The surface this nanobody covers is mostly helical, with leucine and alanine side chains lying among serines, glutamates and arginines. It belongs to a BolA family transcriptional regulator from Pseudomonadota.

Target sequence: MDQSKRLIAIEERLRESLSVELLEIADESHMHKGHPGAASGGSHFALTIAAREFDGITLVERHRLIYSALAEFIPADIHALRITIITTQNSSNRAN

Starting nanobody: EVQLQASGGGLVQAGGSLRLSCAASGRTGSLFTMAWFRQAPGKEREFVTAILLVLGSQSYTDSVKGRFTISRDNAKNTVYLEMNSLKPEDTAVYYCATGRSANPKLAPRPESYNYWGQGTQVTVSS

Structure prediction before any mutation:
């Protein structure tokens, strides 16, 4: 699967599973060890996401939802995933 | 593919209890919701209860609240329905279903579920 198709599939799975309000996903594989085009050893993605299901739950629980949605992509299509979760209120993060 | 096996039905007197099981097998990754629906003879299939599989949030139709409890055994990929204080109007074939959406607004909608079991008969006599 090429990287463009992989990105589309990941986004489609997240939107299928969660009520996404913001979603940005980037392929960072070329940044691994500083070699452009060296993504063959694993795919590194950066994910910025907001979803309604994140309201009122902990940071750990939010990560569980995301990883569960992407379970079929790991480890074959996603080697490393850097997650940034966007919220309008920081107080839910402090509840953990 | 995902296959669901529902079991645990039977004949029970009014006021009695039953426990239904729904075991999932196959490619169960990315499944987010399991639900029970029921269909009595001559009636349309109706939503009974659902559980969100990652965090355990539950929903119930009003007629079963306080009497039925849905739960999950994560180790067995199995969902249970504990049915207490059973009434003759609970008589139906009970179907389990599973889907890939975590959206709780979709839980009562049968079209939001990707896979269905064969069902198990529950009969409550007076």
């Amino acid at each position: 699967m090429d990287q463009s198709k992989r990105l589309i599939a990941i986004e489609e799975r997240l939107r299928e599973s969660l009520s996404v309000e913001l979603l940005e996903i980037a392929d960072e594989s070329h940044m691994h060890k500083g070699h452009p085009g060296a993504a063959s050893g694993g795919s590194h993605f950066a994910l910025t996401i907001a979803a309604r299901e994140f309201d009122g739950i902990t940071l750990v629980e939010r990560h569980r939802l995301i990883y569960s949605a992407l379970a079929e992509f790991i480890p074959a299509d996603i080697h490393a995933l850097r997650i940034t979760i966007i919220t309008t209120q920081n107080s839910s993060n402090r509840a953990n | 593919e995902v296959q669901l096996q529902a079991s645990g039905g039977g004949l029970v007197q009014a006021g009695g209890s039953l426990r239904l099981s729904c075991a999932a097998s196959g490619r169960t990754g990315s499944l987010f919701t399991m639900a029970w629906f029921r269909q009595a003879p001559g009636k349309e299939r109706e939503f009974v209860t659902a559980i969100l599989l990652v965090l355990g949030s539950q929903s119930y139709t009003d007629s079963v609240k306080g009497r039925f409890t849905i739960s999950r055994d994560n180790a067995k990929n199995t969902v249970y329905l504990e049915m207490n204080s059973l009434k003759p109007e609970d008589t139906a074939v009970y179907y389990c279903a599973t889907g890939r959406s975590a959206n709780p607004k979709l839980a009562p909608r049968p079209e939001s579920y990707n896979y269905w079991g064969q069902g198990t008969q529950v009969t409550v006599s007076s």

All structures and outcomes here are computed, and none has been measured. Each variant is made from, and compared with, the running best, initially the starting nanobody. Residues are numbered sequentially along each chain, without an antibody numbering scheme, and every swap is in the binder.

Q: What happens with Leu55Ala in CDR2 plus Arg100Thr and Asn103Gln in CDR3?

A: The combination is predicted to weaken binding. It shortens a hydrophobic side chain, removes a positive charge and lengthens an amide. Neither this variant nor the start can be placed reliably on the target, so contacts cannot explain the loss.

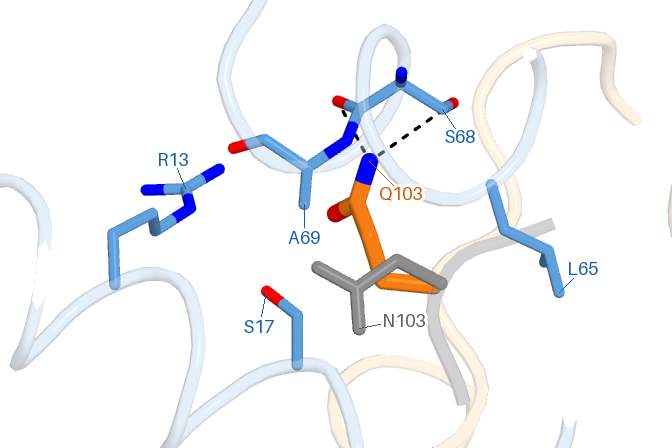
Asn103Gln near target Ser17 and Leu65, with the old binder laid onto the new pose, the old side chain gray, the new one orange and target residues blue. Dashes in these pictures mark polar contacts in a single prediction; the text follows the consensus of the predictions, so the two can differ.

Q: How does Arg27Lys in CDR1 fare?

A: It is computed to be neutral and is not kept. Lysine preserves the positive charge and forms no lasting contact with the target.

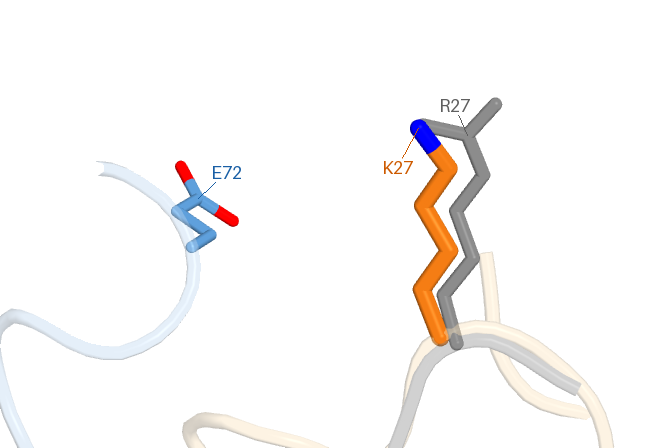
Arg27Lys with target Glu72.

Q: What about Ser30Ala and Phe32Tyr in CDR1, together with Leu55Val?

A: This variant is computed to be unfavorable. CDR1 loses one hydroxyl and gains another, while the CDR2 side chain shortens. Its placement remains too uncertain to assign a cause.

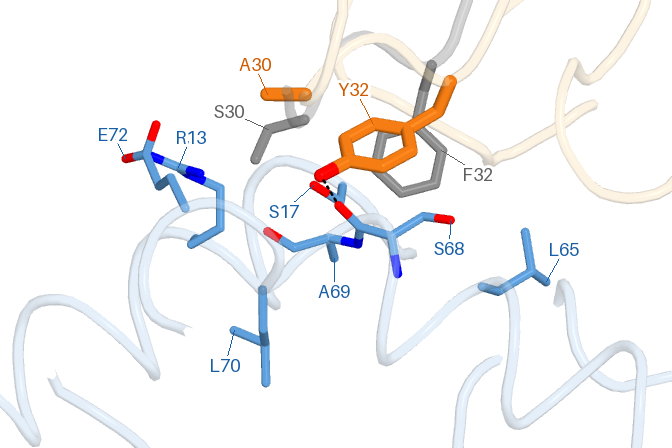
Phe32Tyr and Ser30Ala with target Leu65, Ser68 and Ala69.

Q: What does Ser30Phe do alone?

A: It is predicted to weaken binding. An aromatic ring may be too bulky for this part of CDR1, though no dependable structure confirms that.

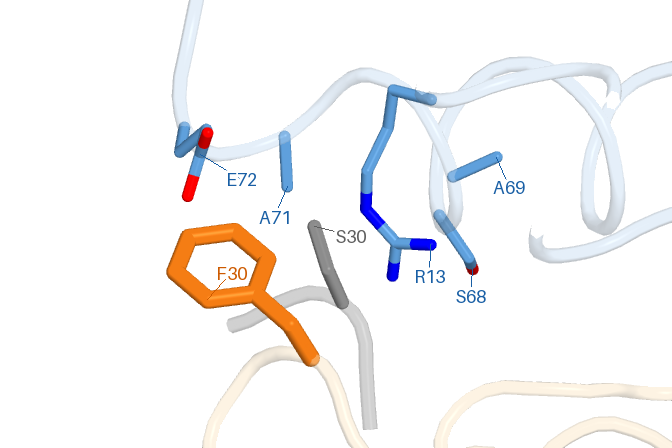
Ser30Phe with target Ser68, Ala71 and Glu72.

Q: How do Leu55Tyr, Arg100Lys and Ser101Asp work together?

A: They are computed to be unfavorable. CDR2 gains a ring and CDR3 a negative charge, but with the binding geometry unresolved, no particular interaction can be blamed.

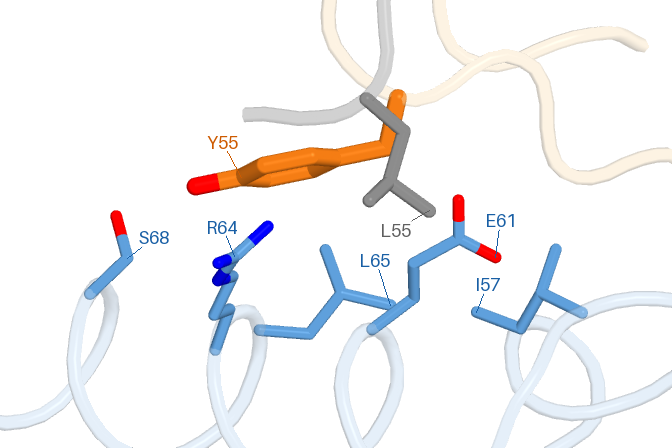
Leu55Tyr with target Ile57, Glu61 and Leu65.

Q: What follows from Arg100Trp?

A: Binding is predicted to weaken. Trading a flexible cation for a broad aromatic group leaves the nanobody's position uncertain. The result suggests that arginine's charge or reach is useful.

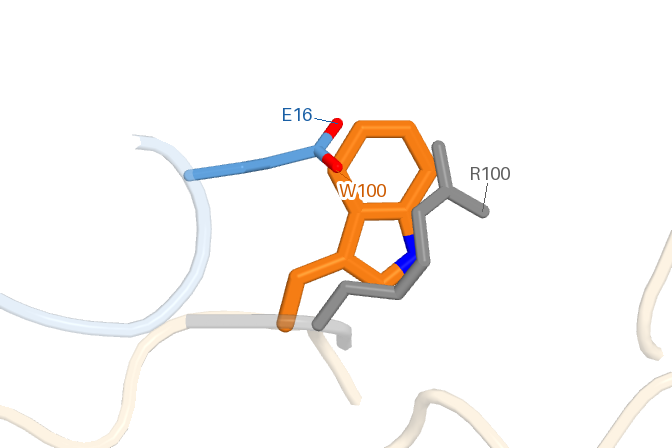
Arg100Trp with target Glu16.

Q: And Phe32Pro?

A: This swap is computed to be unfavorable, so the start remains the running best. Proline restricts the backbone and removes its hydrogen-bond donor, which may distort CDR1, but there are no trustworthy contacts to compare.

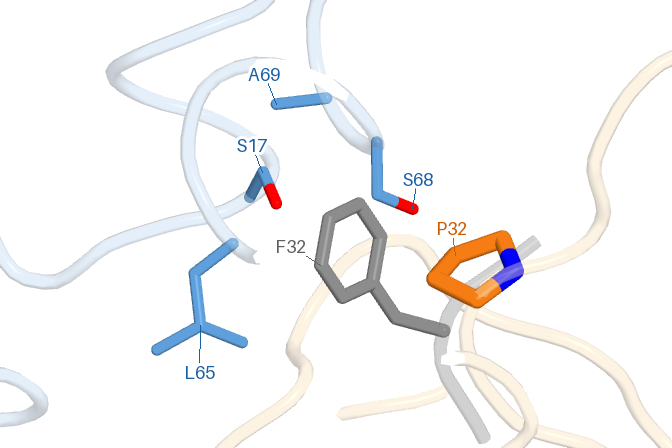
Phe32Pro with target Leu65, Ser68 and Ala69.

Q: What comes of pairing Ser30Gly with Phe32Asn?

A: The pair is predicted to strengthen binding and becomes the running best. The nanobody now takes a well-defined position, with its Asn32 hydrogen-bonding to target Ser68 and its Gly30 grazing target Ser68, Ala69 and Ala71. An amide suits the serine hydroxyl, and smaller residues plausibly let CDR1 approach the helix. Neither swap can be credited separately.

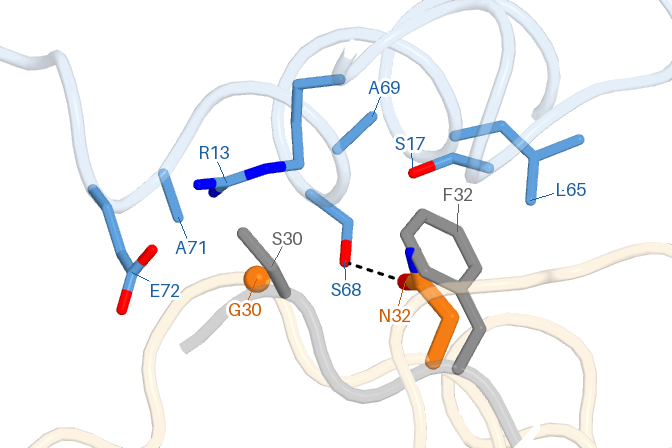
Phe32Asn and Ser30Gly with target Ser68, Ala69 and Ala71.

Q: How does the design respond to Arg27Lys, Gly30Gln and Leu31Thr, all in CDR1?

A: They are predicted to weaken binding greatly. Beforehand, binder Arg27 brushes target Glu72, while binder Gly30 and Leu31 rest lightly by target Ser68. Afterward, the nanobody has no reliable placement. Glutamine may crowd the helix where glycine fits, although the other swaps could contribute.

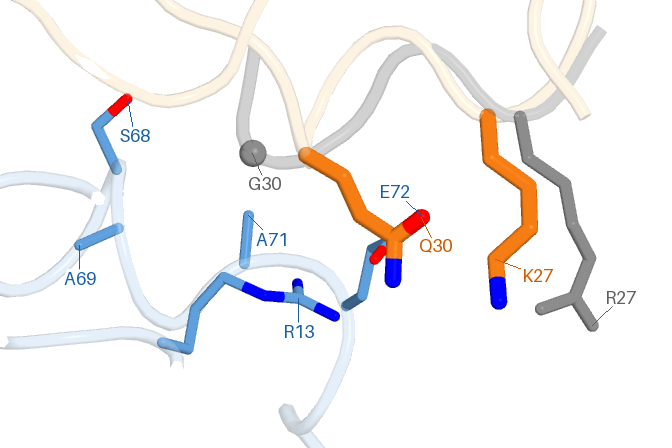
Gly30Gln and Arg27Lys, laid onto the earlier design's pose, with target Ser68, Ala71 and Glu72.

Q: What is the effect of Ala102Phe in CDR3?

A: It is computed to be favorable and is carried forward. Alanine offers only a hydrogen bond between its backbone and that of target Ser17. Phenylalanine keeps this bond and also nestles against target Ser17, Leu18, Glu53 and Leu65. The gain probably comes from the ring covering hydrophobic leucine surface beyond a methyl group's reach.

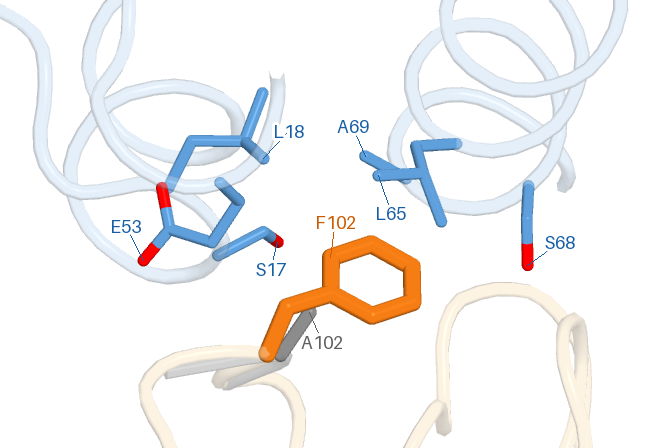
Ala102Phe with target Ser17, Leu18, Glu53 and Leu65.

Q: What does Leu106Arg in CDR3 bring?

A: It is predicted to weaken binding. Leucine makes no consistent target contact, and arginine only skims target Glu16, forming no salt bridge despite the opposite charges. These contacts do not account for the loss.

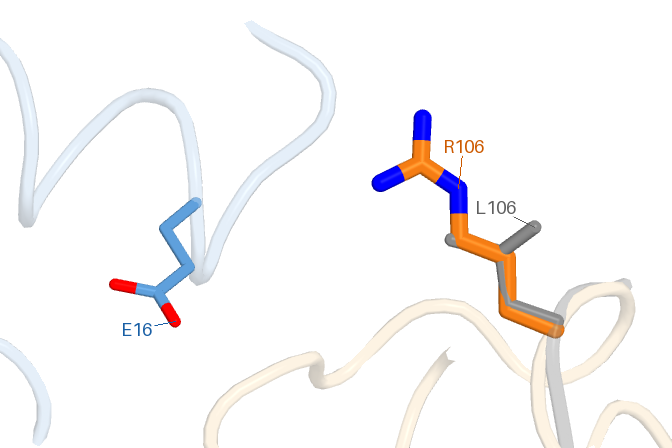
Leu106Arg with target Glu16.

Q: How does Ser101Pro in CDR3 turn out?

A: It is computed to be strongly unfavorable. Serine lightly touches target Glu16 and Ser17, whereas the proline variant cannot be positioned with confidence. Proline may bend the loop so that neighboring binder Phe102 cannot make its backbone hydrogen bond.

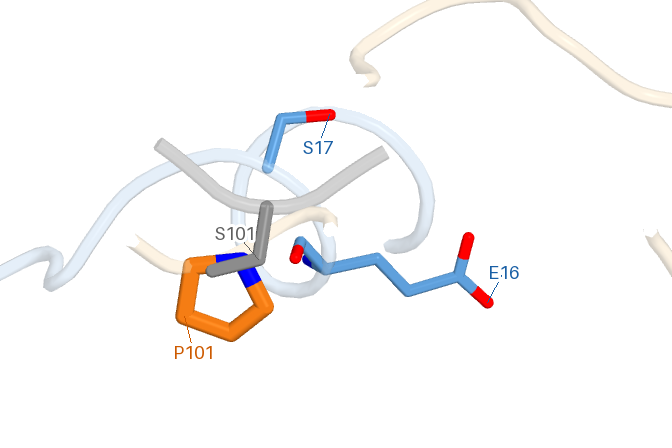
Ser101Pro with target Glu16 and Ser17.

Q: What about Leu52Asn in CDR2 with Pro110Glu and Ser112Asn in CDR3?

A: Together they are predicted to strengthen binding greatly, and all three enter the running best. Binder Asn52 makes glancing contact with target Leu65, where the original leucine has no steady partner. Binder positions 110 and 112 have no stable target contact before or after. So small a contact change hardly explains the gain, which may instead reflect altered loop shape.

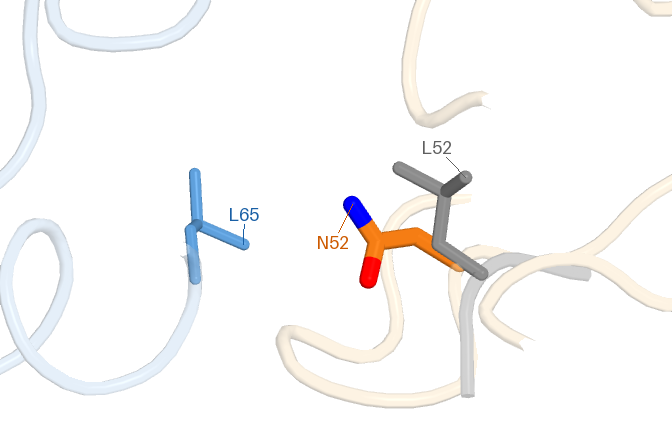
Leu52Asn with target Leu65.

Q: What does Leu106Arg do in this new background?

A: Predicted binding is essentially unchanged, and the swap is not adopted. Neither side chain engages the target consistently. Set beside its earlier loss, this suggests that a swap's effect depends on the surrounding sequence.

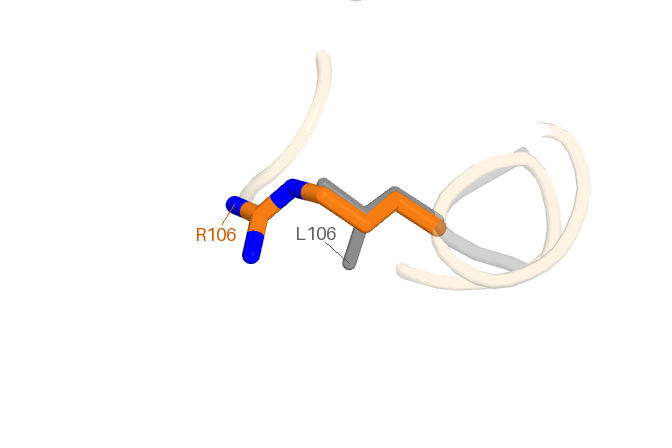
Leu106Arg, with no target residue near enough to draw.

Q: What results from Gly29Asn and Asn32His in CDR1 plus Arg100Lys?

A: The set is computed to be unfavorable. Binder Asn29 presses against target Glu72, which glycine only brushes, and binder His32 keeps the hydrogen bond to target Ser68 while leaning on Ser68 and Ala69. Binder Asn103 also gains a backbone hydrogen bond to target Glu53.

In the running best, binder Arg100 lies against target Arg13 and Glu16 and forms a salt bridge with target Glu72. Lysine bridges to Glu16 instead, escaping the like charge of Arg13 but losing the packing there. Arginine's lost contacts may outweigh the additions, though the swaps are not tested separately.

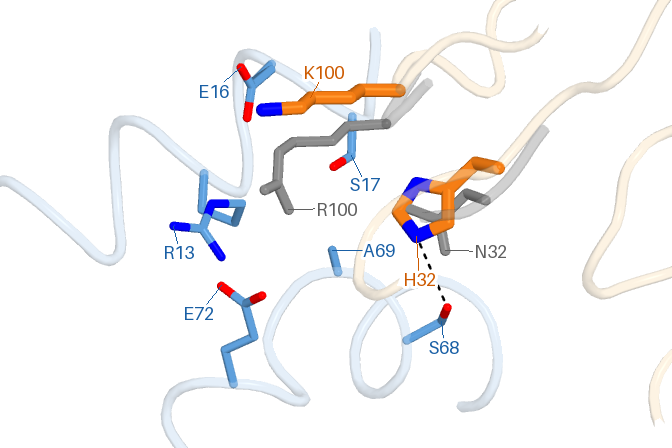
Arg100Lys and Asn32His with target Arg13, Glu16, Ser68 and Glu72.

Q: How do Asn32Tyr and Leu55Ser fare?

A: They are predicted to weaken binding sharply. In the running best, binder Asn32 hydrogen-bonds to target Ser68, and binder Leu55 sits against target Ile57, Glu61 and Leu65. The variant has no dependable placement. Serine is probably too small and polar for that largely hydrophobic patch, and tyrosine may be too large beside the helix.

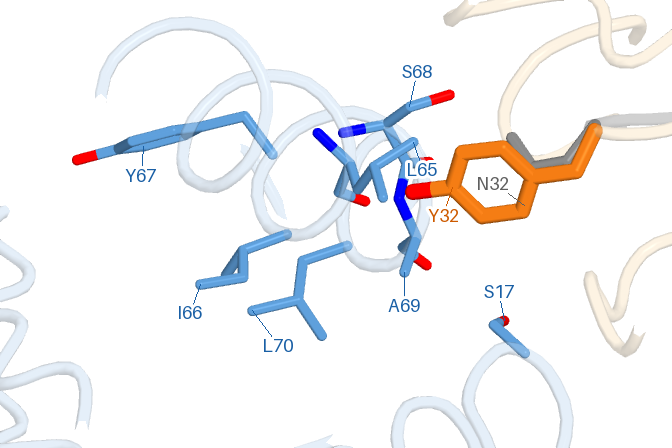
Asn32Tyr, laid onto the earlier design's pose, with target Leu65, Ser68 and Ala69.

Q: What happens when Ser101Pro is made in the current running best?

A: It is again computed to be strongly unfavorable. Serine's faint contacts with target Glu16 and Ser17 give way to an uncertain complex. The same result in two backgrounds supports the inference that this backbone cannot accommodate proline.

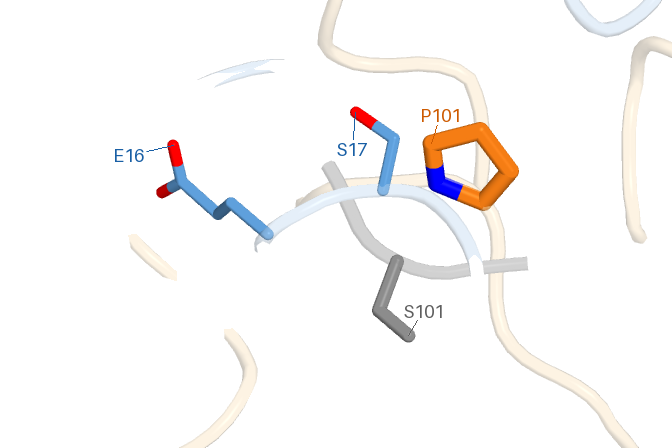
Ser101Pro, laid onto the earlier design's pose, with target Glu16 and Ser17.

Q: What comes of Gly30Arg with Val54Pro in CDR2?

A: Binding is predicted to weaken greatly. Where glycine skims target Ser68 and Ala71, binder Arg30 forms a salt bridge with target Glu72 and approaches the like charge of target Arg13. Binder Arg100 loses its own bridge to Glu72 and its packing against Arg13, suggesting that the two binder arginines compete.

In CDR2, proline retains valine's contact with target Arg64 but trades target Leu65 for Ser68, and binder Leu55 shifts from target Ile57 to Arg64. Both thus give up a hydrophobic partner. A new hydrogen bond from binder Asn32 to target Ser17 apparently fails to compensate.

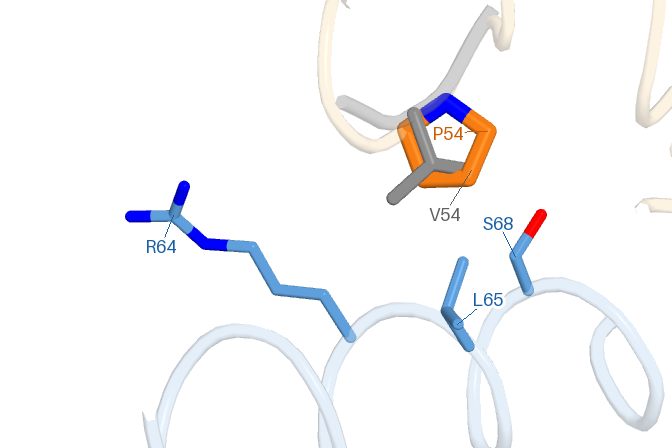
Val54Pro with target Arg64, Leu65 and Ser68.

Q: Which design is best overall?

A: It carries Ser30Gly, Phe32Asn, Leu52Asn, Ala102Phe, Pro110Glu and Ser112Asn. It is predicted to bind far better than the start, with a confidently modelled interface.

Final sequence: EVQLQASGGGLVQAGGSLRLSCAASGRTGGLNTMAWFRQAPGKEREFVTAINLVLGSQSYTDSVKGRFTISRDNAKNTVYLEMNSLKPEDTAVYYCATGRSFNPKLAPREENYNYWGQGTQVTVSS

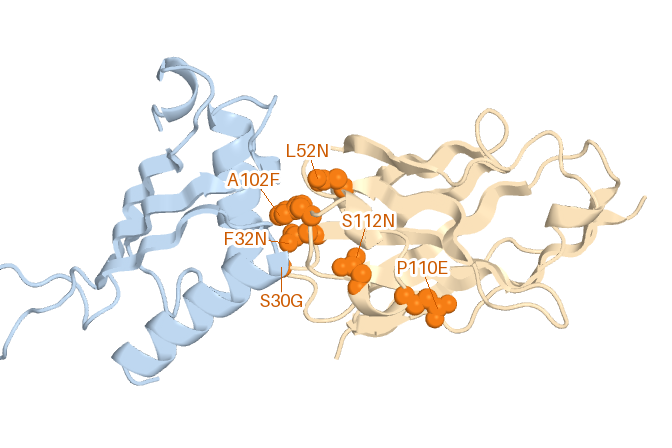
The final complex, with the target pale blue, the binder pale orange and side chains that differ from the start as orange spheres.

Q: What does this target want from a binder?

A: In CDR3, the predictions favor an aromatic ring at position 102 against target Leu18 and Leu65, with its backbone bonded to target Ser17. Nearby, binder Arg100 reaches target Glu72, and binder Asn103 hydrogen-bonds to target Ser19. In CDR2, they favor aliphatic Val54 and Leu55 over the patch around target Ile57 and Leu65. In CDR1, they favor glycine at 30 paired with a compact amide at 32 for target Ser68. Binder Asn52, Glu110 and Asn112 are favored as a group, for reasons the contacts leave open.

The predictions argue against proline at binder positions 32 and 101, phenylalanine at 30 and tryptophan at 100. Less certainly, because the evidence comes from combined swaps, they also discourage replacing binder Val54 or Leu55, or adding a second arginine that competes for target Glu72.